# Designing a nanobody against (+)-neomenthol dehydrogenase

Let's begin with the surface that the nanobody covered: parts of two helices, a strand and the neighboring loops, with greasy side chains lying among polar groups. It belongs to (+)-neomenthol dehydrogenase from fabids, and our sequence may be just one domain of that enzyme.

Here is the target: MHRWGSKETVVVVTGGNRGIGFEICRQLAGHGVTVVLTSRDESVGVESAKVLQEGGLMEVACHQLDILDPSSINQFADWLKENYGGLDILVSF

And here is the starting nanobody: QVQLVETGGGLVQAGGSLRLSCAASGNTFGIKAMGWYRQAPGKQRELVAAIILKTIPLYADSVQGRFTISRDNAKNAVYLQMNSLTPEDTAVYFCNAQRRKRGEALGIYEYWGQGTQVTVSS

Predicted structure:
Amino acid sequence: MHRWGSKETVVVVTGGNRGIGFEICRQLAGHGVTVVLTSRDESVGVESAKVLQEGGLMEVACHQLDILDPSSINQFADWLKENYGGLDILVSF
Amino acid sequence: QVQLVETGGGLVQAGGSLRLSCAASGNTFGIKAMGWYRQAPGKQRELVAAIILKTIPLYADSVQGRFTISRDNAKNAVYLQMNSLTPEDTAVYFCNAQRRKRGEALGIYEYWGQGTQVTVSS
């Protein structure tokens, strides 16, 4: 497995644009894990990720996700698989 | 295939302390997150604290500075030290663990304990 010994853990945070989800993203990225910040509104998620990136946490990615919308879920799942191979931990609120 | 057993709940006076324990048994290989959730009557289950990747502690704002989560990797156990308890901490506390579900990008296996009651009297 080409990720042996250097595997990056991928943590997906739902509602990561505000509240406890945002703080969780900040804490996780500070430890060097790959964090995917998600929000229902794409633009709000991008702005939230930018705040963290401007604070030096460049390993924060973002993507739109509405857990009540099957199309959103499928698009996110495809994106996640193509870019990261899937998730390792899901933080959901 | 994974069982989580909580211990340490009970009745305590406000200002007191309790220590919860959660032992994982079964096929524990690949568990990357363990933690504690709580549910008070009439409220939604909420995250209290978690340990990610065996070492990274995360806390809800309401317990920051009062609660400490720790993990014993040899025993596959997590602990929650709860200090300065108030009646608002009264709830059933559930241990939780996650492992990735192979074959799905958003798939996880999630395991829950049966819960332990914590009651803080004024």

Positions are numbered straight along each chain, without an antibody numbering scheme. Every structure and every effect on binding you'll hear about came from a computer prediction, not from the bench. Each step was made on the best design so far and compared with it. The changes are always in the binder, and the residues they touch are the target's.

## 1. L53D

We began in CDR2 with L53D, replacing a leucine that rested against the target's T9 and I89. This variant gave a gain in predicted affinity and was carried forward.

The aspartate let go of I89 but stayed against T9 and hydrogen-bonded to it. A threonine hydroxyl probably suited a polar partner better. Elsewhere, the salt bridge to the target's D88 passed from the binder's K32 to its R100, which may also have mattered.

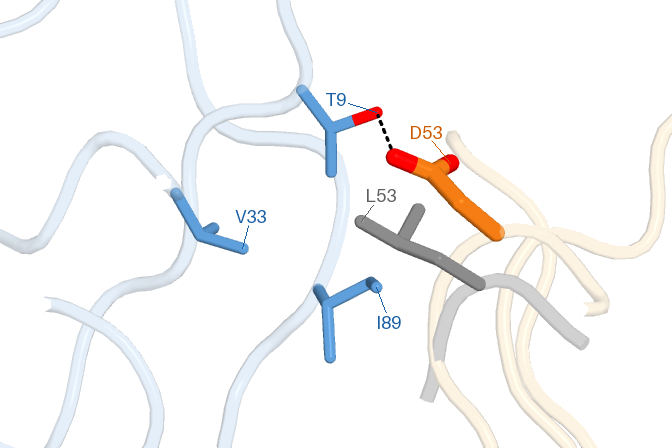
L53D beside T9, V33 and I89, with the old side chain gray, the new one orange and the target's residues blue. Dashes in these pictures mark polar contacts in a single prediction; some don't hold up in repeat predictions, and the text doesn't count them.

## 2. I56L

Further along CDR2, I56L altered a side chain that touched H31 and V33. Against the best design so far, predicted binding was about equivalent, so isoleucine stayed.

Leucine kept H31 and lost V33, while the binder's P57 gained a backbone hydrogen bond to H31. Perhaps these small differences offset each other.

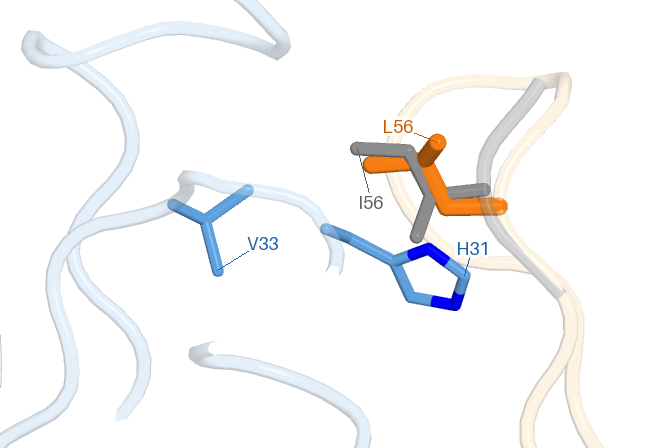
I56L with the target's H31 and V33.

## 3. Q98N

In CDR3, Q98 lay against L90 and hydrogen-bonded to its backbone. Shortening it with Q98N shifted modelled binding unfavorably, and glutamine was retained.

Asparagine only grazed L90. It has the same amide on a chain one carbon shorter, so it probably couldn't reach. The binder's K32, L47 and D61 also lost contacts.

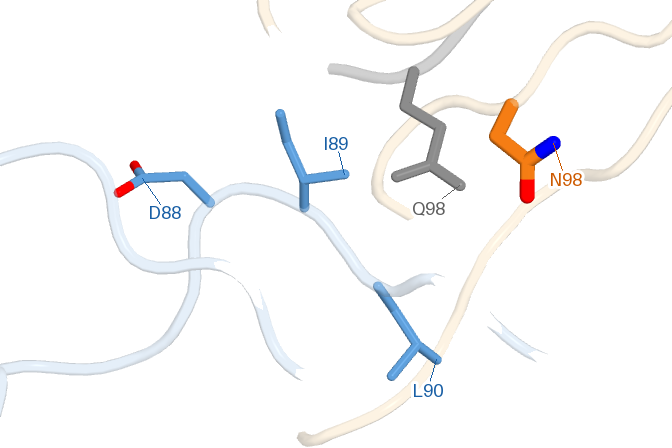
Q98N near the target's D88, I89 and L90.

## 4. I52Y

I52Y put an aromatic ring in CDR2, where isoleucine touched I89. Predicted affinity was compromised, and the change was dropped.

Tyrosine reached L28 and V91 as well as I89, but K32, L47 and D61 again lost their contacts. The ring may have been accommodated at the expense of the wider fit.

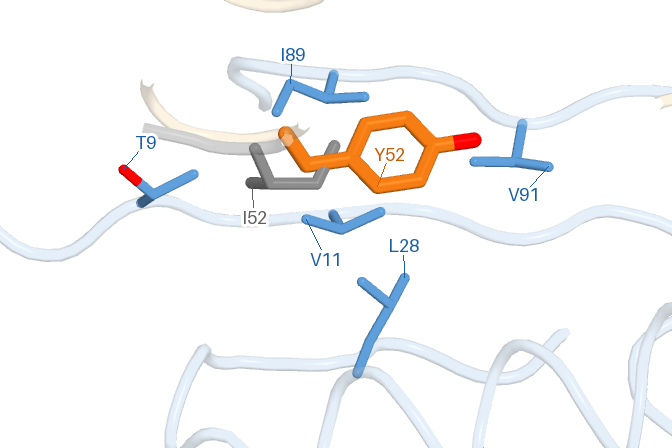
I52Y among the target's T9, V11, L28, I89 and V91.

## 5. A33F and L106F

Here two changes came together: A33F in CDR1, where alanine touched I89, and L106F in CDR3, where leucine touched F76 and A77. The pair brought a predicted gain in affinity, and both were kept.

F33 still met I89. F106 spread across I73, F76, A77, L80 and L87, a hydrophobic patch that a broad ring plausibly filled better. The binder's K32 also regained its salt bridge to D88, while its A105 left A77. We couldn't assign the gain to either change alone.

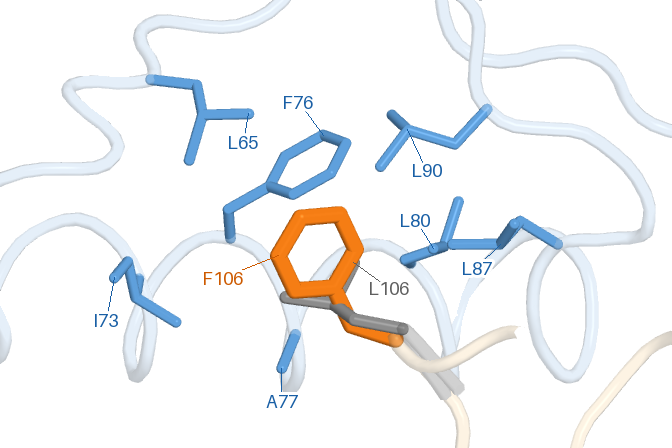
L106F with the target's L65, I73, F76, A77, L80, L87 and L90.

## 6. L58I

Back in CDR2, L58I concerned a leucine lying along I24, Q27 and L28 on a target helix. Compared with the best design so far, it was predicted to bind more strongly, and we carried it forward.

Isoleucine touched the same residues, so the contacts didn't explain the gain. Branching nearer the backbone may have fitted the helix more snugly.

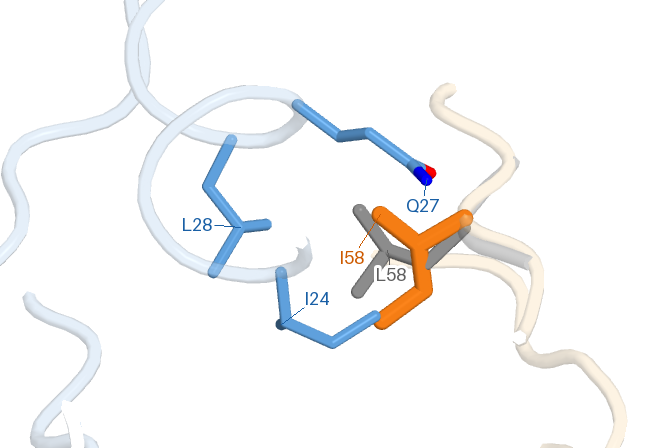
L58I against the target's I24, Q27 and L28.

## 7. D53S and P57S

D53S and P57S put two serines into CDR2. The aspartate had been touching and hydrogen-bonding to T9, and the proline's backbone had been hydrogen-bonding to H31. Together, the changes moved computed binding in an unfavorable direction, and neither was kept.

S53 preserved the hydrogen bond but sat less closely against T9, and S57 merely brushed Q27 and H31. Either loss could have been responsible, as could a more flexible loop.

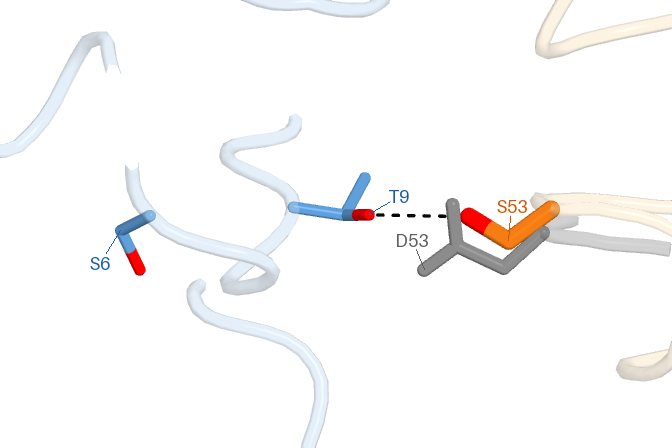
D53S near the target's S6 and T9.

## 8. Q98L

Q98L offered a hydrocarbon in place of the amide that bonded to the backbone of L90. Predicted affinity was severely compromised, so glutamine stayed.

Leucine made only glancing contact with I89 and L90. Its side chain cannot hydrogen-bond, and it probably left a backbone group on the target without a partner. A new contact between the binder's F33 and V91 didn't compensate.

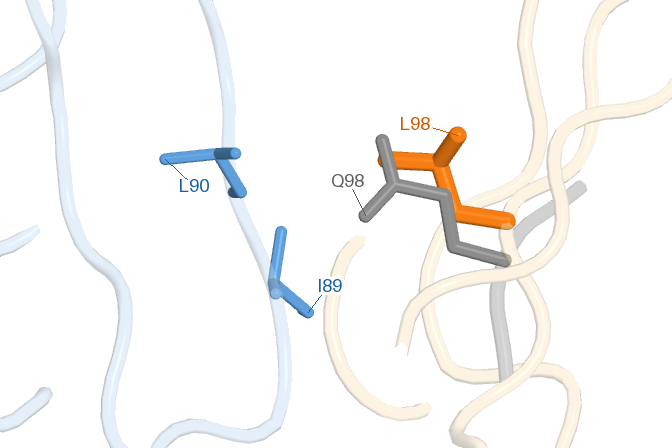
Q98L beside the target's I89 and L90.

## 9. P57V

P57V changed only the proline whose backbone bonded to H31. The variant showed a loss of predicted affinity and was set aside.

Valine kept that bond, so the contacts gave no clear explanation. Proline's ring restricts the backbone and may have helped hold CDR2 in shape.

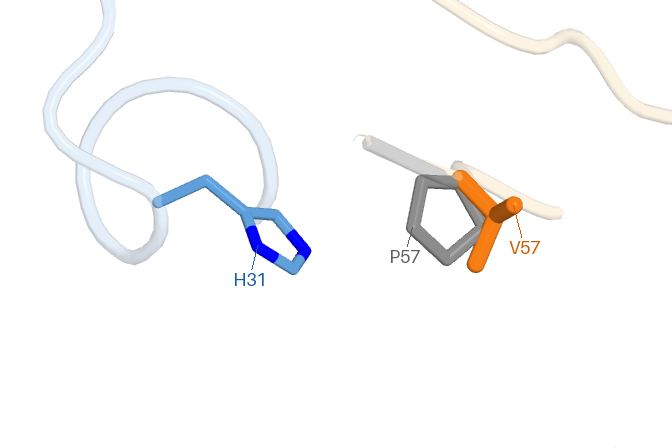
P57V next to the target's H31.

## 10. F33A and A105F

F33A restored alanine at the CDR1 position touching I89, while A105F enlarged a CDR3 residue that touched K81 and shared a backbone hydrogen bond with L87. Next to the best design so far, modelled binding was much weaker, and both changes were discarded.

A33 still touched I89. F105 lay against A77 and L80, losing both K81 and the backbone bond, and the binder's K32 lost its salt bridge to D88. Those missing polar links may have been costly, but we couldn't separate the two changes.

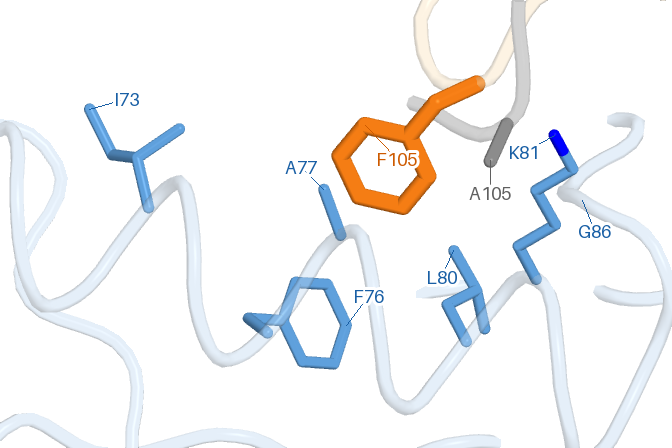
A105F with the target's I73, F76, A77, L80, K81 and G86.

## 11. I58V

I58V trimmed a carbon from the side chain resting on I24, Q27 and L28. Placed in the best design so far, it lowered predicted affinity, and isoleucine remained.

Valine had the same neighbors but presumably filled the space less completely. Taken with leucine, this suggested that both size and branching mattered here.

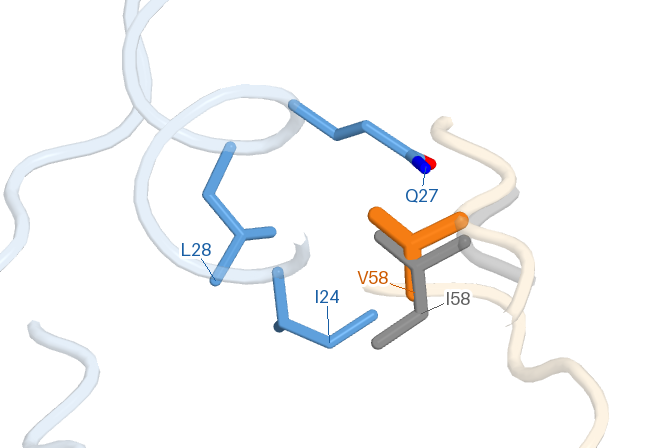
I58V alongside the target's I24, Q27 and L28.

## 12. I56R

I56R introduced a positive charge where isoleucine touched H31 and V33. Computed affinity was badly compromised, and we didn't keep the change.

Arginine held only H31, and the binder's D53 sat less closely against T9. Leucine had also lost V33 without a penalty, so the likelier trouble was a long, charged side chain that found no salt bridge.

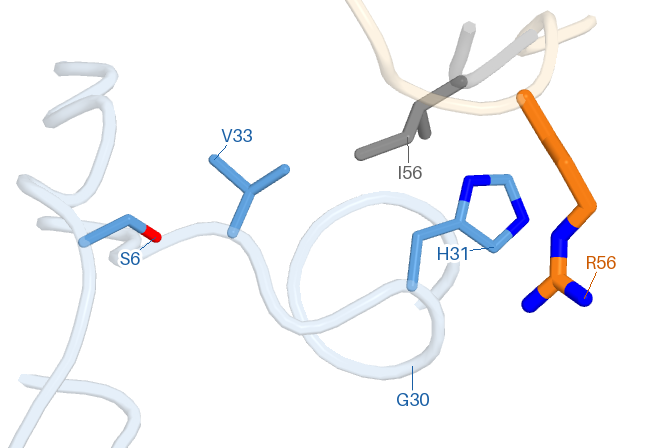
I56R near the target's S6, G30, H31 and V33.

## 13. D53N and Y59L

D53N removed the charge from the residue hydrogen-bonded to T9, and Y59L replaced a CDR2 tyrosine whose backbone bonded to Q27. This variant lost predicted affinity and went no further.

Both positions kept their interactions, although the binder's I56 slipped off V33. The contacts said little about whether the missing charge or the missing ring was responsible.

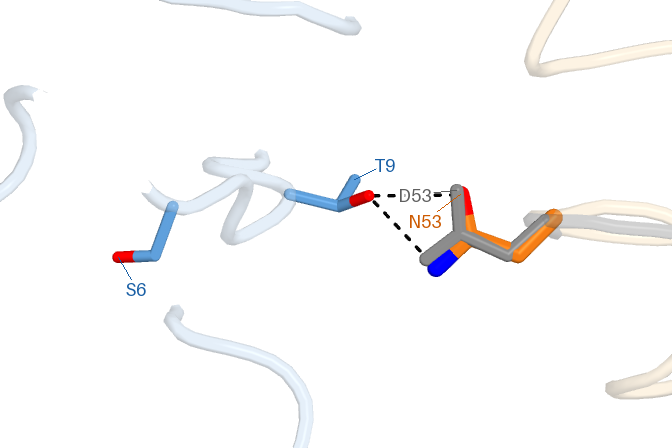
D53N with the target's S6 and T9.

## 14. A105Y

A105Y, on its own, replaced the alanine that touched K81 and bonded to L87 through its backbone. Against the best design so far, expected binding was roughly equivalent, so alanine stayed.

Tyrosine preserved both interactions and also lay over G85 and G86. There was apparently room for a ring, though it earned nothing. That made bulk at 105 alone an unlikely explanation for step 10.

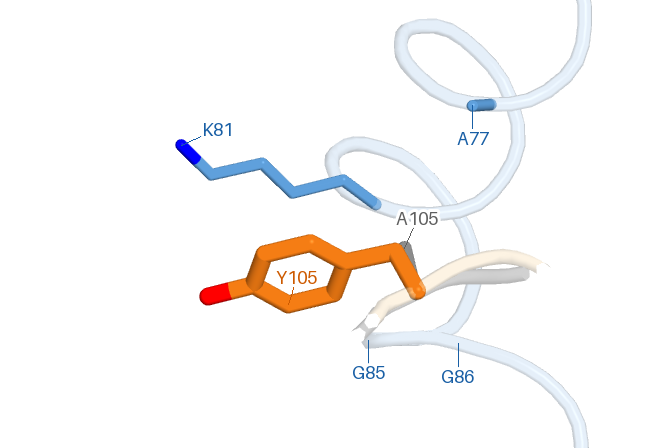
A105Y beside the target's A77, K81, G85 and G86.

## 15. R100D

R100D reversed a charge in CDR3. The arginine had lain along G86 and L87, hydrogen-bonded to the backbone of G85 and L87, and formed a salt bridge with D88. The reversal shifted predicted binding sharply for the worse and was rejected.

Aspartate lost all of this and put a negative charge near D88. Repulsion probably added to the cost of the missing bonds.

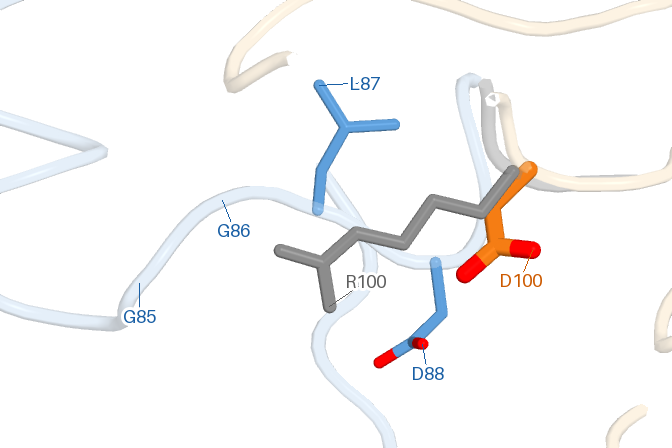
R100D at the target's G85, G86, L87 and D88.

## 16. R100Y

R100Y tried a neutral ring in place of that same arginine, with its backbone bonds and its bridge to D88. Modelled affinity was heavily compromised, and arginine stayed.

The binder shifted on the target. Tyrosine lay against D88, I89 and L90 and bonded to the backbone of L90, while the binder's Q98 lost its own bond there. With no repulsion to blame, this suggested that arginine's interactions had been anchoring the loop.

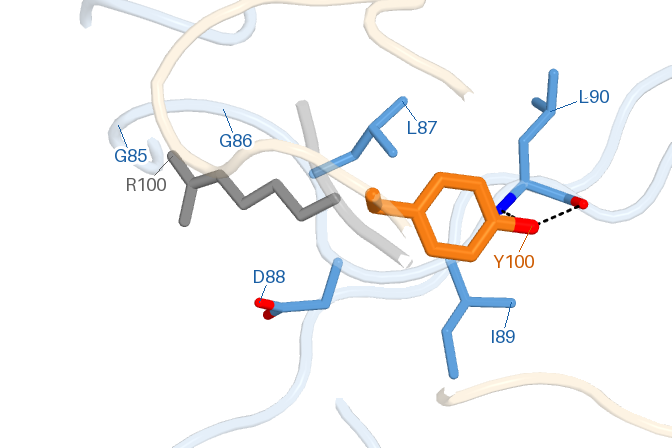
R100Y with the target's stretch from G85 to L90.

## 17. I108H

I108H changed a CDR3 residue that only skimmed L87, D88 and L90. The result was a predicted loss of affinity, and the change wasn't adopted.

Histidine actually made closer contact with L87 and L90. Pressing a polar ring against leucines may have cost more in lost hydration than it returned.

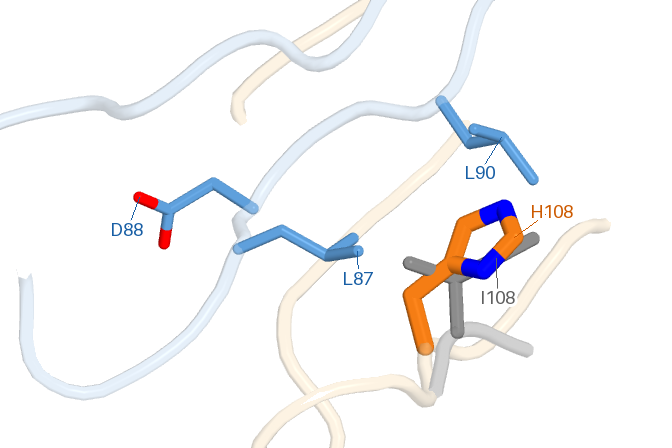
I108H near the target's L87, D88 and L90.

## 18. P57H

P57H returned to the proline with the backbone bond to H31. Relative to the best design so far, computed binding was weaker, so proline remained.

Histidine lost the bond and hardly met Q27 or H31. Since valine had kept the bond and still fallen short, the loss of proline's rigidity was a plausible common cause.

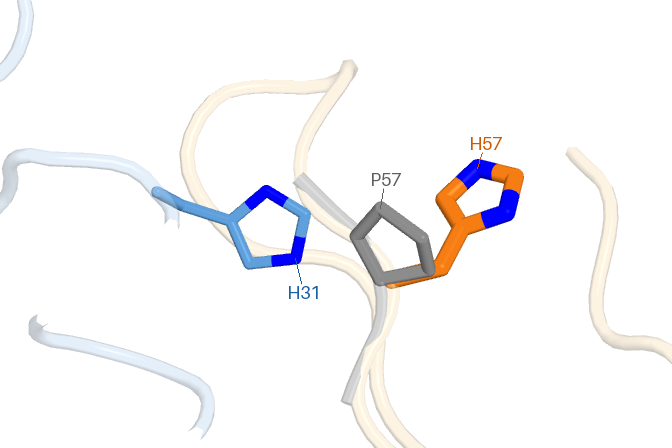
P57H beside the target's H31.

## 19. Q98W

Q98W put tryptophan in place of the glutamine bonded to the backbone of L90. It shifted predicted binding very unfavorably and was not kept.

The model couldn't place this binder with confidence, so there were no reliable contacts to read. The large ring may have been unable to fit or to reproduce glutamine's bond.

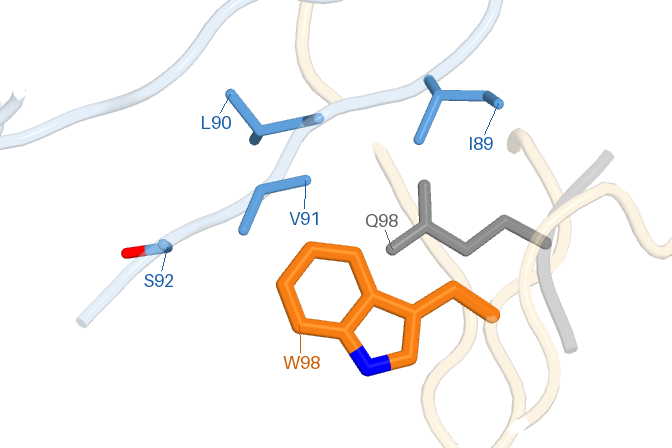
Q98W with the target's I89, L90, V91 and S92.

## What this target wanted

The overall best design came from step 6 and carried A33F, L53D, L58I and L106F. It was predicted to bind far better than the starting nanobody, with a confidently modelled interface.

Here is its sequence: QVQLVETGGGLVQAGGSLRLSCAASGNTFGIKFMGWYRQAPGKQRELVAAIIDKTIPIYADSVQGRFTISRDNAKNAVYLQMNSLTPEDTAVYFCNAQRRKRGEAFGIYEYWGQGTQVTVSS

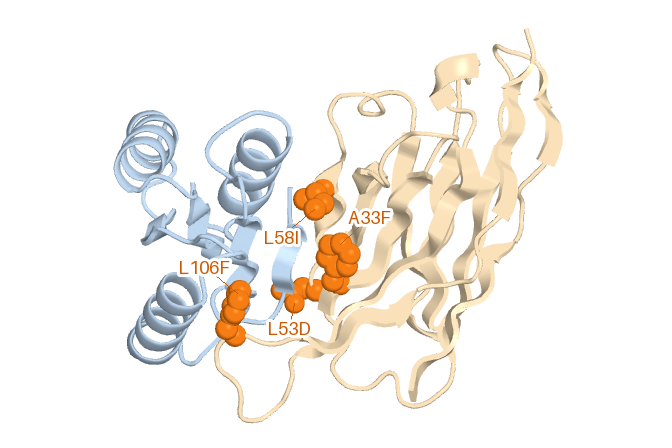
The final complex, with the target pale blue, the binder pale orange and the side chains that differ from the start as orange spheres.

So what should you take home? Above all, the predictions favored precise polar partners for the target's stretch from G85 to L90. That meant arginine at binder position 100, engaging the backbone and D88, and glutamine at 98, reaching the backbone of L90. The binder's K32 also paired with D88, and its A105 bonded to the backbone of L87.

Around that core, they favored well-fitted hydrophobic side chains. Isoleucine suited 58, against I24, Q27 and L28, and also 52, against I89, while isoleucine or leucine served at 56 beside H31. The phenylalanines at 33 and 106, facing I89 and the patch around F76 respectively, were supported as a pair. In CDR2, the predictions also preferred aspartate at 53 next to T9, and proline at 57.

They argued against replacing Q98, R100 or P57 with any of the residues tried, and against arginine at 56, valine at 58, tyrosine at 52 and histidine at 108. Touching more of this target wasn't enough: the predictions favored side chains that matched the local shape and chemistry while leaving the existing polar bonds intact.